# Fitting a Minibinder to a Hemerythrin-like Protein

An arginine sits on one helix of our target, a hemerythrin-like protein, placing a positive charge among leucines and acidic side chains. A 73-residue minibinder is modelled against this surface, mainly through its first and fourth helices.

Target sequence: MNQTNPLPEWTDDLSVNVEIIDEDHQAFFRLAALMNDVTSTPDNDQPYLIETSINILEEYIEGHFLREQKAMAKADYAYLVEHIAAHDAFADRVTRIIQDYRQTGSIEKIGTLAHLVTDWLNNHIRVVDAQYKGILTNANVDDRPLVYMAAGLDTELVS

Starting binder: SREEQRAVIRFFLTRLGYSEEQIERILDAFDEVESPEDLEELIEMVLDMMDDIPEPDPGLLKPFTFYLARLQQ

The predicted pose of the binder on its target:
């Protein structure tokens, strides 16, 4: 049933009122759309494009979760442990689908992954992230580009 | 491989709405990348060219520039 729905898209009512976190969330929706598009574009490079999209997604998940969790820890957010558990459960589900794709070569699994990411994210933002509204703010969240969080490229070195 | 990286760059730039001429210029600059400073210049070039794109996609642009930054081995 869930796989018959179109991919959810980011909408402004998903905002958590933290600009850099909203930007991270928007990028996830666009990455999911890219992954769907890769599966619809057969050519000799498709397997490499799929693997690259997966690698970007994994790094984005890690860097984004680190950003949120560090901010929640710094703020002594009361539900940090529950939030981390939700993040870990999602990361586990993503890893299992990626492993299945790598073992079977089934491109269908990439579409499944895109739907998992967008469906989970839509619900997670509305139900779980919403609880930190007013606690995490533009003033207290590390707003460095995600590339710094995940890859070590530090855009703040530009002074 | 560099050939595979060029394919990724072209794939993203096409979806981002860059023209064929812009893509060729970016790929030519990519071919000359040897240092982290060269990658930073490439990223700046990509961002500068975005002004000429009729329907920009900032949500997809950020994952693409993330990919480029990751190429710093």
């Amino acid at each position: 049933m869930n796989q018959t729905n179109p991919l959810p898209e980011w909408t402004d009512d998903l905002s958590v009122n933290v600009e850099i976190i909203d930007e991270d969330h928007q990028a996830f929706f666009r990455l999911a759309a890219l992954m769907n598009d890769v599966t619809s574009t057969p050519d000799n490079d498709q397997p490499y494009l799929i693997e690259t999209s997966i690698n970007i997604l994994e790094e984005y998940i890690e860097g984004h979760f680190l950003r949120e969790q560090k901010a929640m820890a710094k703020a002594d957010y009361a539900y940090l442990v529950e939030h981390i558990a939700a993040h870990d459960a999602f990361a586990d589900r993503v890893t299992r689908i990626i492993q299945d794709y790598r073992q079977t070569g089934s491109i269908e699994k990439i579409g499944t992954l895109a739907h998992l990411v967008t469906d989970w994210l839509n619900n997670h933002i509305r139900v779980v992230d919403a609880q930190y509204k007013g606690i995490l703010t533009n003033a207290n969240v590390d707003d460095r580009p995600l590339v710094y969080m995940a890859a070590g490229l530090d855009t703040e070195l530009v002074s | 491989s560099r050939e595979e990286q060029r394919a990724v760059i072209r794939f993203f730039l096409t979806r981002l709405g860059y023209s064929e001429e812009q893509i060729e210029r970016i790929l030519d600059a990519f071919d000359e990348v040897e240092s982290p400073e060269d990658l930073e210049e490439l990223i700046e070039m990509v961002l500068d060219m975005m002004d000429d794109i009729p329907e920009p996609d900032p949500g997809l642009l950020k994952p693409f520039t993330f990919y480029l930054a990751r190429l710093q081995q």

All structures and binding effects here are computed, and would take experiments to confirm. Each trial changes the template, meaning the best binder so far, and is judged against it.

## Trial 1: p.Arg15Thr

In helix 1, binder Arg15 touches target Leu34, forms a salt bridge with Asp37 and hydrogen bonds to Thr41. Here's the deal with threonine: predicted binding is about the same. It keeps only Leu34, so the polar links look dispensable in this template, which stays unchanged.

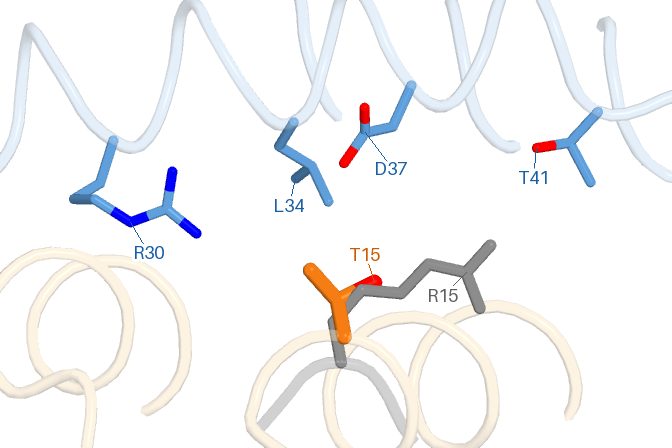
The p.Arg15Thr site near target Leu34, Asp37 and Thr41, with the old side chain gray, the new orange and target residues blue. In every panel, a dashed line is a polar contact in that particular model; only those that persist from model to model count as bonds in the text.

## Trial 2: p.Gly59Gln

Binder Gly59, in helix 4, grazes target Ala27 and Arg30. The predicted verdict on glutamine is neutral. It reaches target Gln26 and Arg30 without evident benefit, and glycine stays.

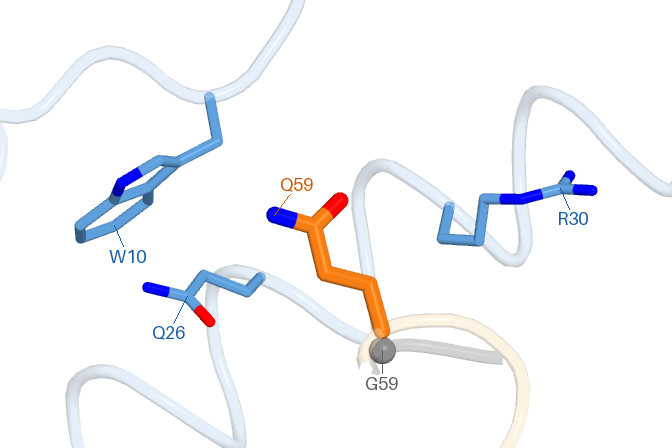
The p.Gly59Gln change near target Gln26 and Arg30.

## Trial 3: p.Phe11Tyr

Binder Phe11, in helix 1, nestles against target Leu34, Val38 and Leu49. Computed binding with tyrosine is essentially unaltered. The ring keeps those partners, while a new hydrogen bond to the Val38 backbone seems to add little. Phenylalanine stays.

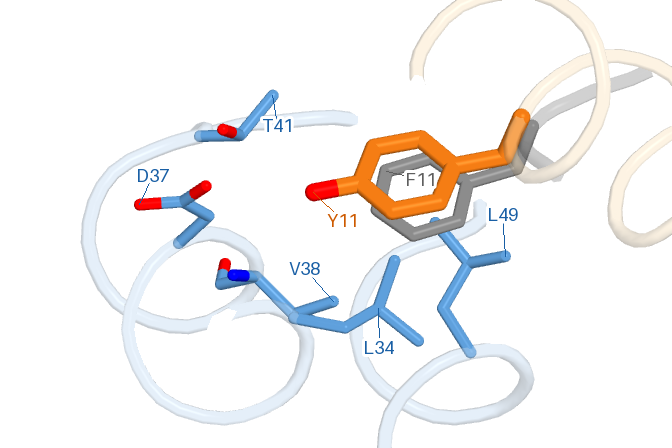
The p.Phe11Tyr change among target Leu34, Val38 and Leu49.

## Trial 4: p.Lys62Arg/p.Arg70Lys

In helix 4, binder Lys62 pairs with target Glu23, and binder Arg70 with target Glu59. The swap leaves a stronger predicted binder, which becomes the template. Both salt bridges survive, and Lys70 touches target Val147. Arg70 gains that contact in the neutral trials too, so the cause is unclear, and neither change can claim the credit.

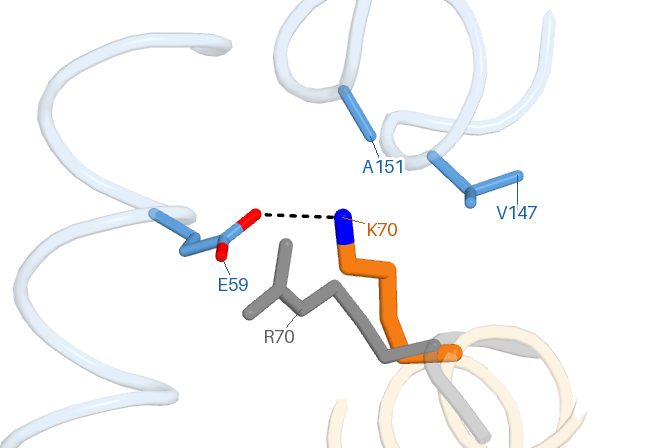
The p.Arg70Lys change beside target Glu59 and Val147.

## Trial 5: p.Arg15Glu/p.Arg62Met

Binder Arg15 and Arg62 form salt bridges with target Asp37 and Glu23, respectively. This variant is predicted to bind worse. Both bridges vanish and Glu15 puts a negative charge beside Asp37, any of which could contribute.

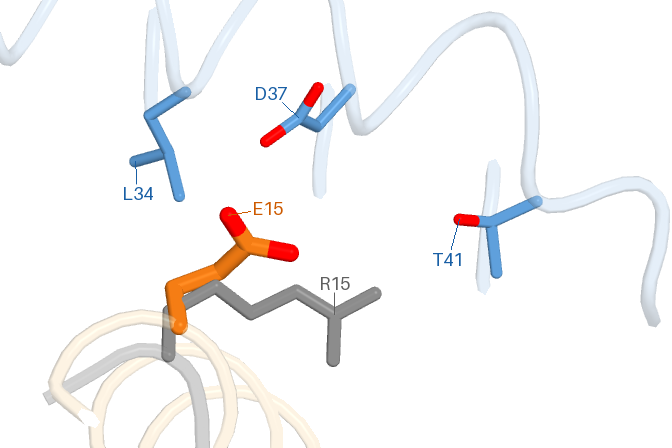
The p.Arg15Glu change near target Leu34 and Asp37.

## Trial 6: p.Ala69Leu

Binder Ala69, in helix 4, rests on target Val147. For leucine, the computed verdict is neutral. The larger side chain finds no additional partner, which may be why, and alanine stays.

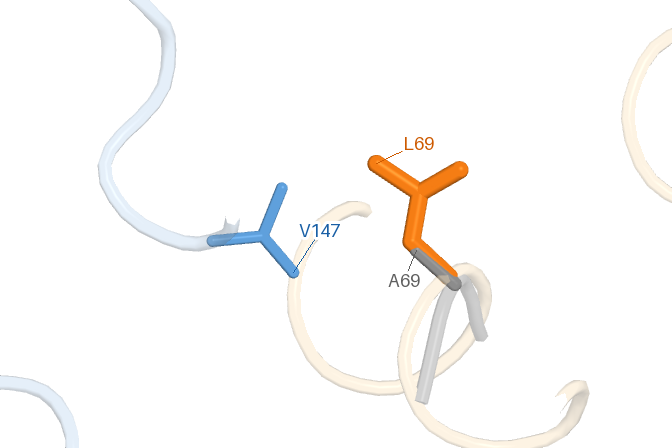
The p.Ala69Leu change beside target Val147.

## Trial 7: p.Arg15Asn

Binder Arg15 touches target Leu34 and pairs with Asp37. Computed binding with asparagine is weaker. Leu34 remains in contact, but the bridge goes and binder Lys70 leaves target Val147. Threonine loses that bridge harmlessly in the earlier template, so charge alone is an incomplete explanation.

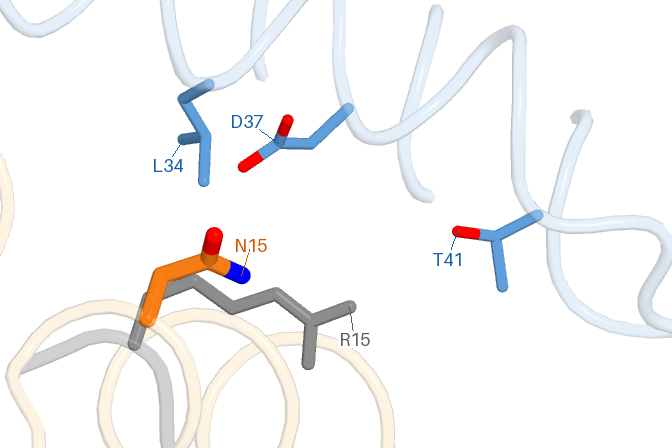
The p.Arg15Asn change near target Leu34 and Asp37.

## Trial 8: p.Arg62Glu/p.Pro63Ala

Binder Arg62 pairs with target Glu23, while neighboring Pro63 sits against target Ala27 and Tyr60. These changes leave a far weaker predicted binder. Glu62 loses the bridge and lies near negative target Asp24, and Ala63 offers only a backbone hydrogen bond to Tyr60. Repulsion and lost packing probably combine.

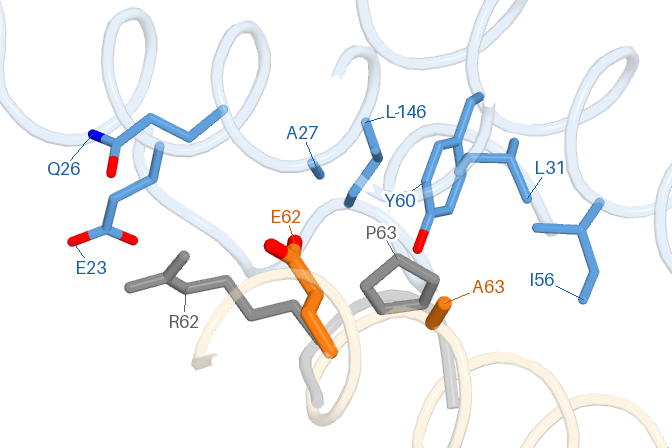
The p.Arg62Glu/p.Pro63Ala changes with target Glu23, Ala27 and Tyr60.

## Trial 9: p.Phe11Tyr/p.Gly59Gln

Binder Phe11 covers target Leu34, Val38 and Leu49, and binder Gly59 skims Ala27 and Arg30. Together, the replacements are predicted to bind worse. Tyr11 keeps its packing and hydrogen bonds to target Asp37, while Gln59 bonds to target Gln26. These contacts don't explain the loss, and each change alone is neutral in the earlier template.

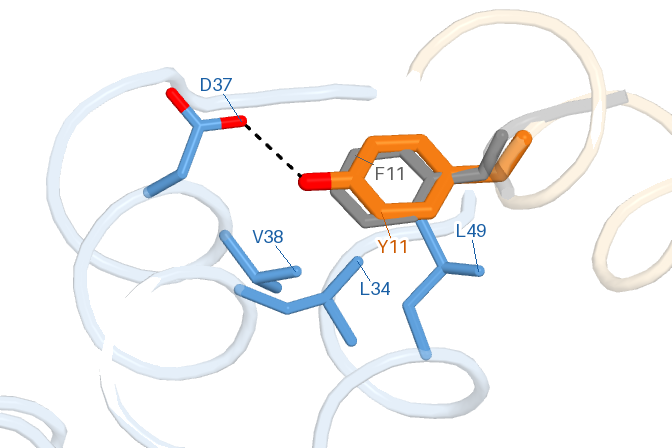
The p.Phe11Tyr change with target Leu34, Asp37, Val38 and Leu49.

## Trial 10: p.Asp57Glu

Binder Asp57, in a loop, lies against target Arg30 and forms a salt bridge with it. The predicted verdict on glutamate is strongly destabilizing for binding. The bridge persists but the packing goes, suggesting that one extra methylene spoils a close fit even with the charge preserved.

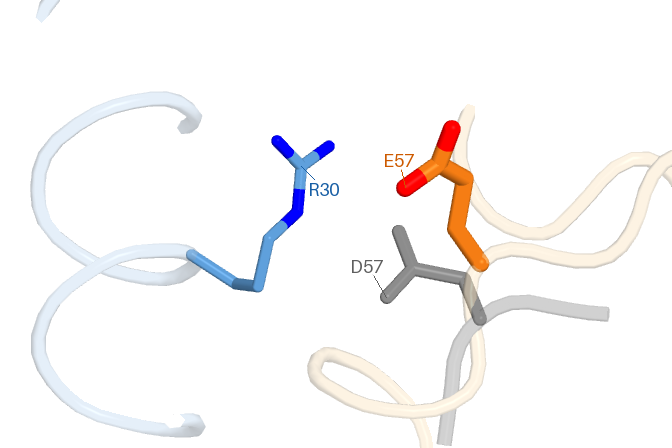
The p.Asp57Glu change beside target Arg30.

## Trial 11: p.Phe11Ile

The binder's Phe11 ring spans target Leu34, Val38 and Leu49. With isoleucine, computed binding weakens. Only Leu49 stays in contact, so a shorter, branched side chain apparently cannot cover this hydrophobic patch as either aromatic ring does.

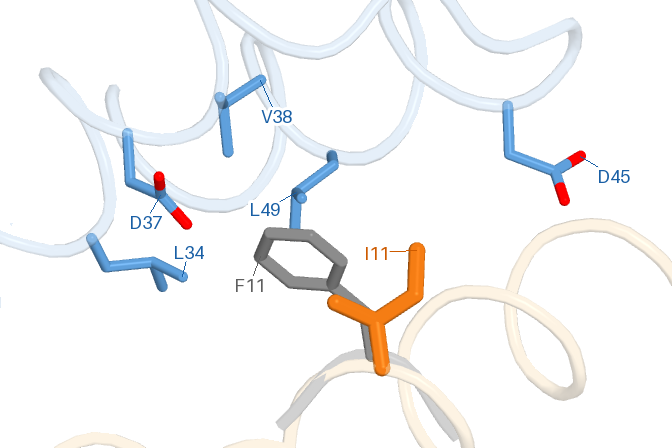
The p.Phe11Ile change among target Leu34, Val38 and Leu49.

## Trial 12: p.Gln5His/p.Val8Ala

In helix 1, binder Gln5 brushes target Tyr48, and binder Val8 meets Tyr48, Leu49 and Thr52. The pair leaves a roughly equal predicted binder and is not kept. Ala8 retains only Tyr48, but new hydrogen bonds to that tyrosine from binder His5 and Tyr67 may compensate.

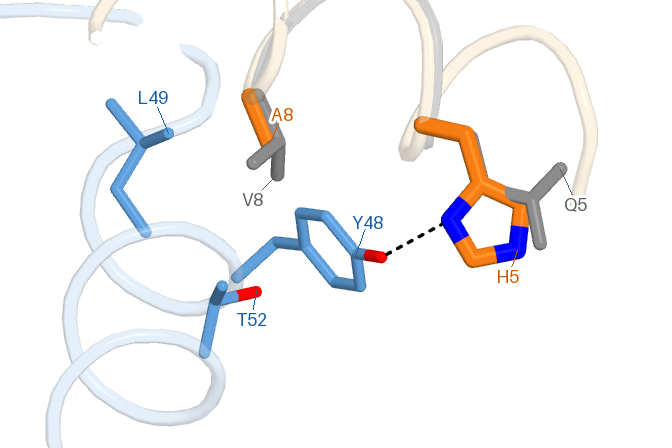
The p.Gln5His/p.Val8Ala changes with target Tyr48, Leu49 and Thr52.

## Trial 13: p.Glu4Val/p.Arg62Ser

Binder Glu4, in helix 1, leans on target Tyr48, and binder Arg62 pairs with Glu23. Here the prediction is worse binding. Val4 keeps Tyr48, while Ser62 trades the salt bridge for hydrogen bonds to target Tyr60. The missing charge may matter, though binder Val8 and Tyr67 also lose packing.

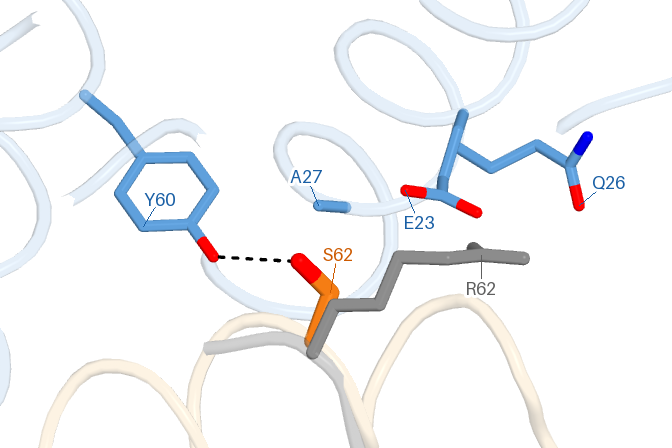
The p.Arg62Ser change near target Glu23 and Tyr60.

## Trial 14: p.Leu60Gln

Binder Leu60, in helix 4, fits against target Arg30 and Leu34. The computed verdict on glutamine is a large loss of binding. It hardly reaches Arg30, and binder Phe12, Asp57 and Pro63 lose packing too. A polar amide seems poorly suited to a spot lined by leucine and arginine's hydrocarbon stem.

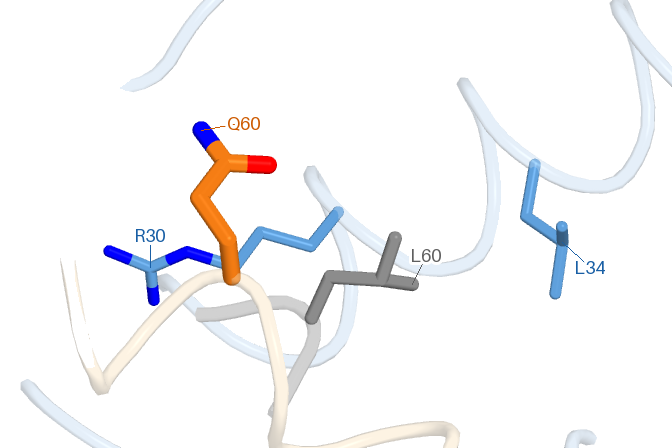
The p.Leu60Gln change beside target Arg30 and Leu34.

## Trial 15: p.Lys70Phe

Binder Lys70 bridges to target Glu59 and touches Val147. Computed binding with phenylalanine is much weaker. The ring keeps Val147 but cannot pair with Glu59 as lysine and arginine do, pointing to a need for positive charge.

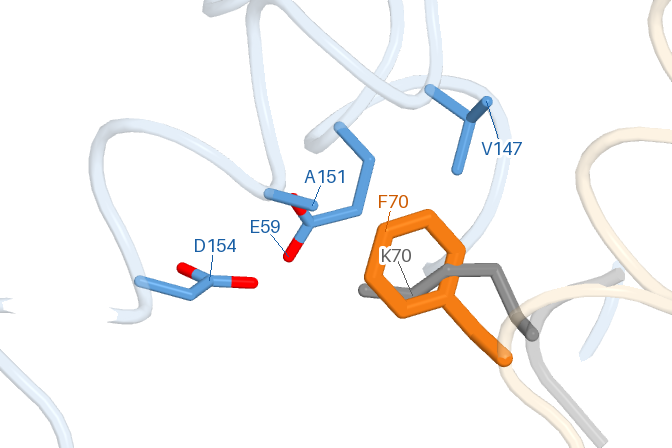
The p.Lys70Phe change near target Glu59 and Val147.

## Trial 16: p.Asp57Ile/p.Gln73Met

Binder Asp57 pairs with target Arg30, while the binder's last residue, Gln73, just grazes target Ala151. The changes leave a far weaker predicted binder. It cannot be placed reliably on the target, so its contacts are unknown. Losing aspartate is a plausible cause given trial 10, but is not isolated here.

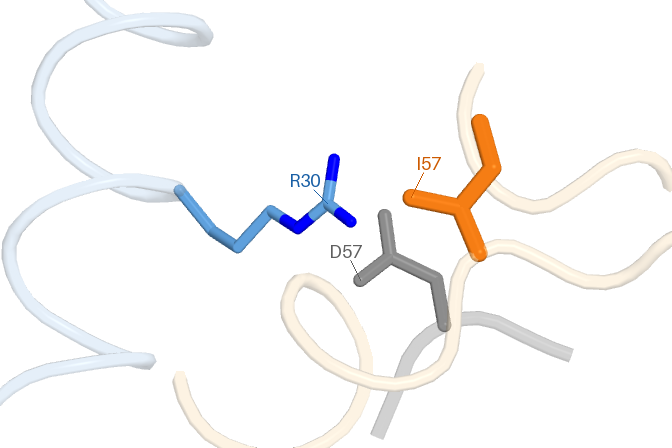
The p.Asp57Ile change with target Arg30.

## Trial 17: p.Glu4Gln/p.Arg62Pro

Binder Glu4 touches target Tyr48, and binder Arg62 bridges to Glu23. This variant is expected to bind worse. Both replacements still touch those partners, and Pro62 has a backbone hydrogen bond to target Tyr60. The salt bridge is gone, however, making it the likeliest suspect.

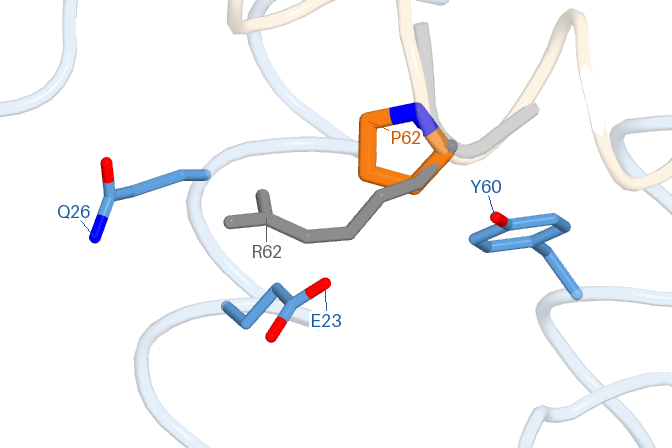
The p.Arg62Pro change near target Glu23 and Tyr60.

## Trial 18: p.Arg15Leu/p.Gly59Ile

Binder Arg15 engages target Leu34 and Asp37, while binder Gly59 scarcely meets Ala27 and Arg30. The predicted verdict is a steep drop in binding. Leu15 makes little contact, and Ile59 presses on target Gln26, Ala27 and Arg30. Its bulk may displace its neighbors, since binder Asp57 and Leu60 lose packing, though either change could be responsible.

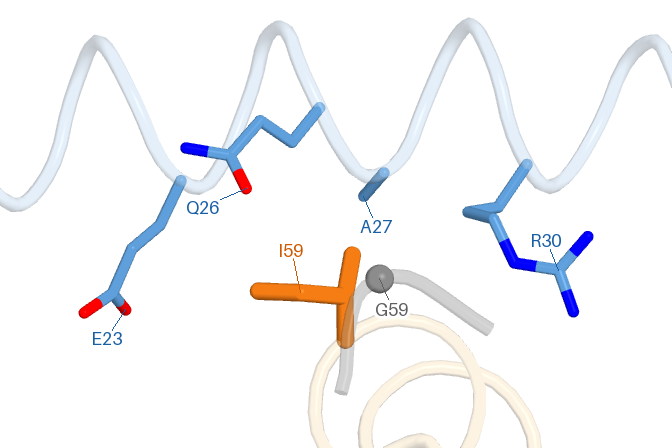
The p.Gly59Ile change among target Gln26, Ala27 and Arg30.

## Trial 19: p.Pro63Leu

Binder Pro63, in helix 4, contacts target Ala27 and Tyr60. Computed binding with leucine is tighter, and this variant becomes the template. Leu63 keeps Tyr60 and exchanges Ala27 for target Arg30 and Leu31. It probably fills this hydrophobic space better than proline or alanine, and may also suit the helix better than proline.

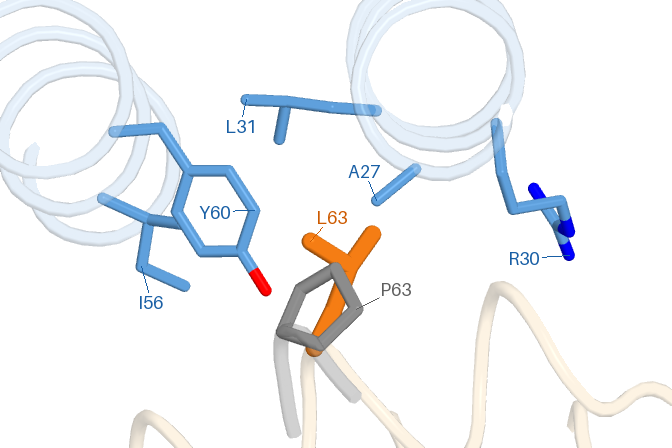
The p.Pro63Leu change with target Ala27, Arg30, Leu31 and Tyr60.

## What this target wants

The best design carries p.Lys62Arg/p.Pro63Leu/p.Arg70Lys and is predicted to bind far better than the starting one.

Final binder: SREEQRAVIRFFLTRLGYSEEQIERILDAFDEVESPEDLEELIEMVLDMMDDIPEPDPGLLRLFTFYLAKLQQ

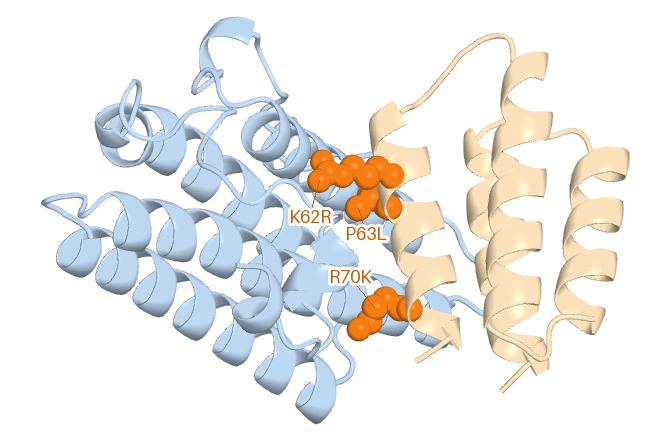
The final complex, with the target pale blue, the binder pale orange and side chains that differ from the start as orange spheres.

The predictions favor a hydrophobic center. That means an aromatic ring at binder position 11 over target Leu34, Val38 and Leu49, and leucines at binder positions 60 and 63 beside target Arg30. Binder Phe66 also lies across target Ile56, Tyr60 and Val147, though no trial tests it.

Around that center, they favor complementary charges: a short aspartate at binder position 57 for target Arg30, and positive side chains at 62 and 70 for target Glu23 and Glu59, with arginine and lysine respectively the best pair tried. Binder Arg15 is a reasonable partner for target Asp37, although threonine is tolerated in the starting design.

They argue against placing acids opposite the target's acids, lengthening binder Asp57, making position 60 polar or removing the charge at 62 or 70. Glycine remains the cautious choice at binder position 59, and extra contacts alone are no reason to expect tighter binding.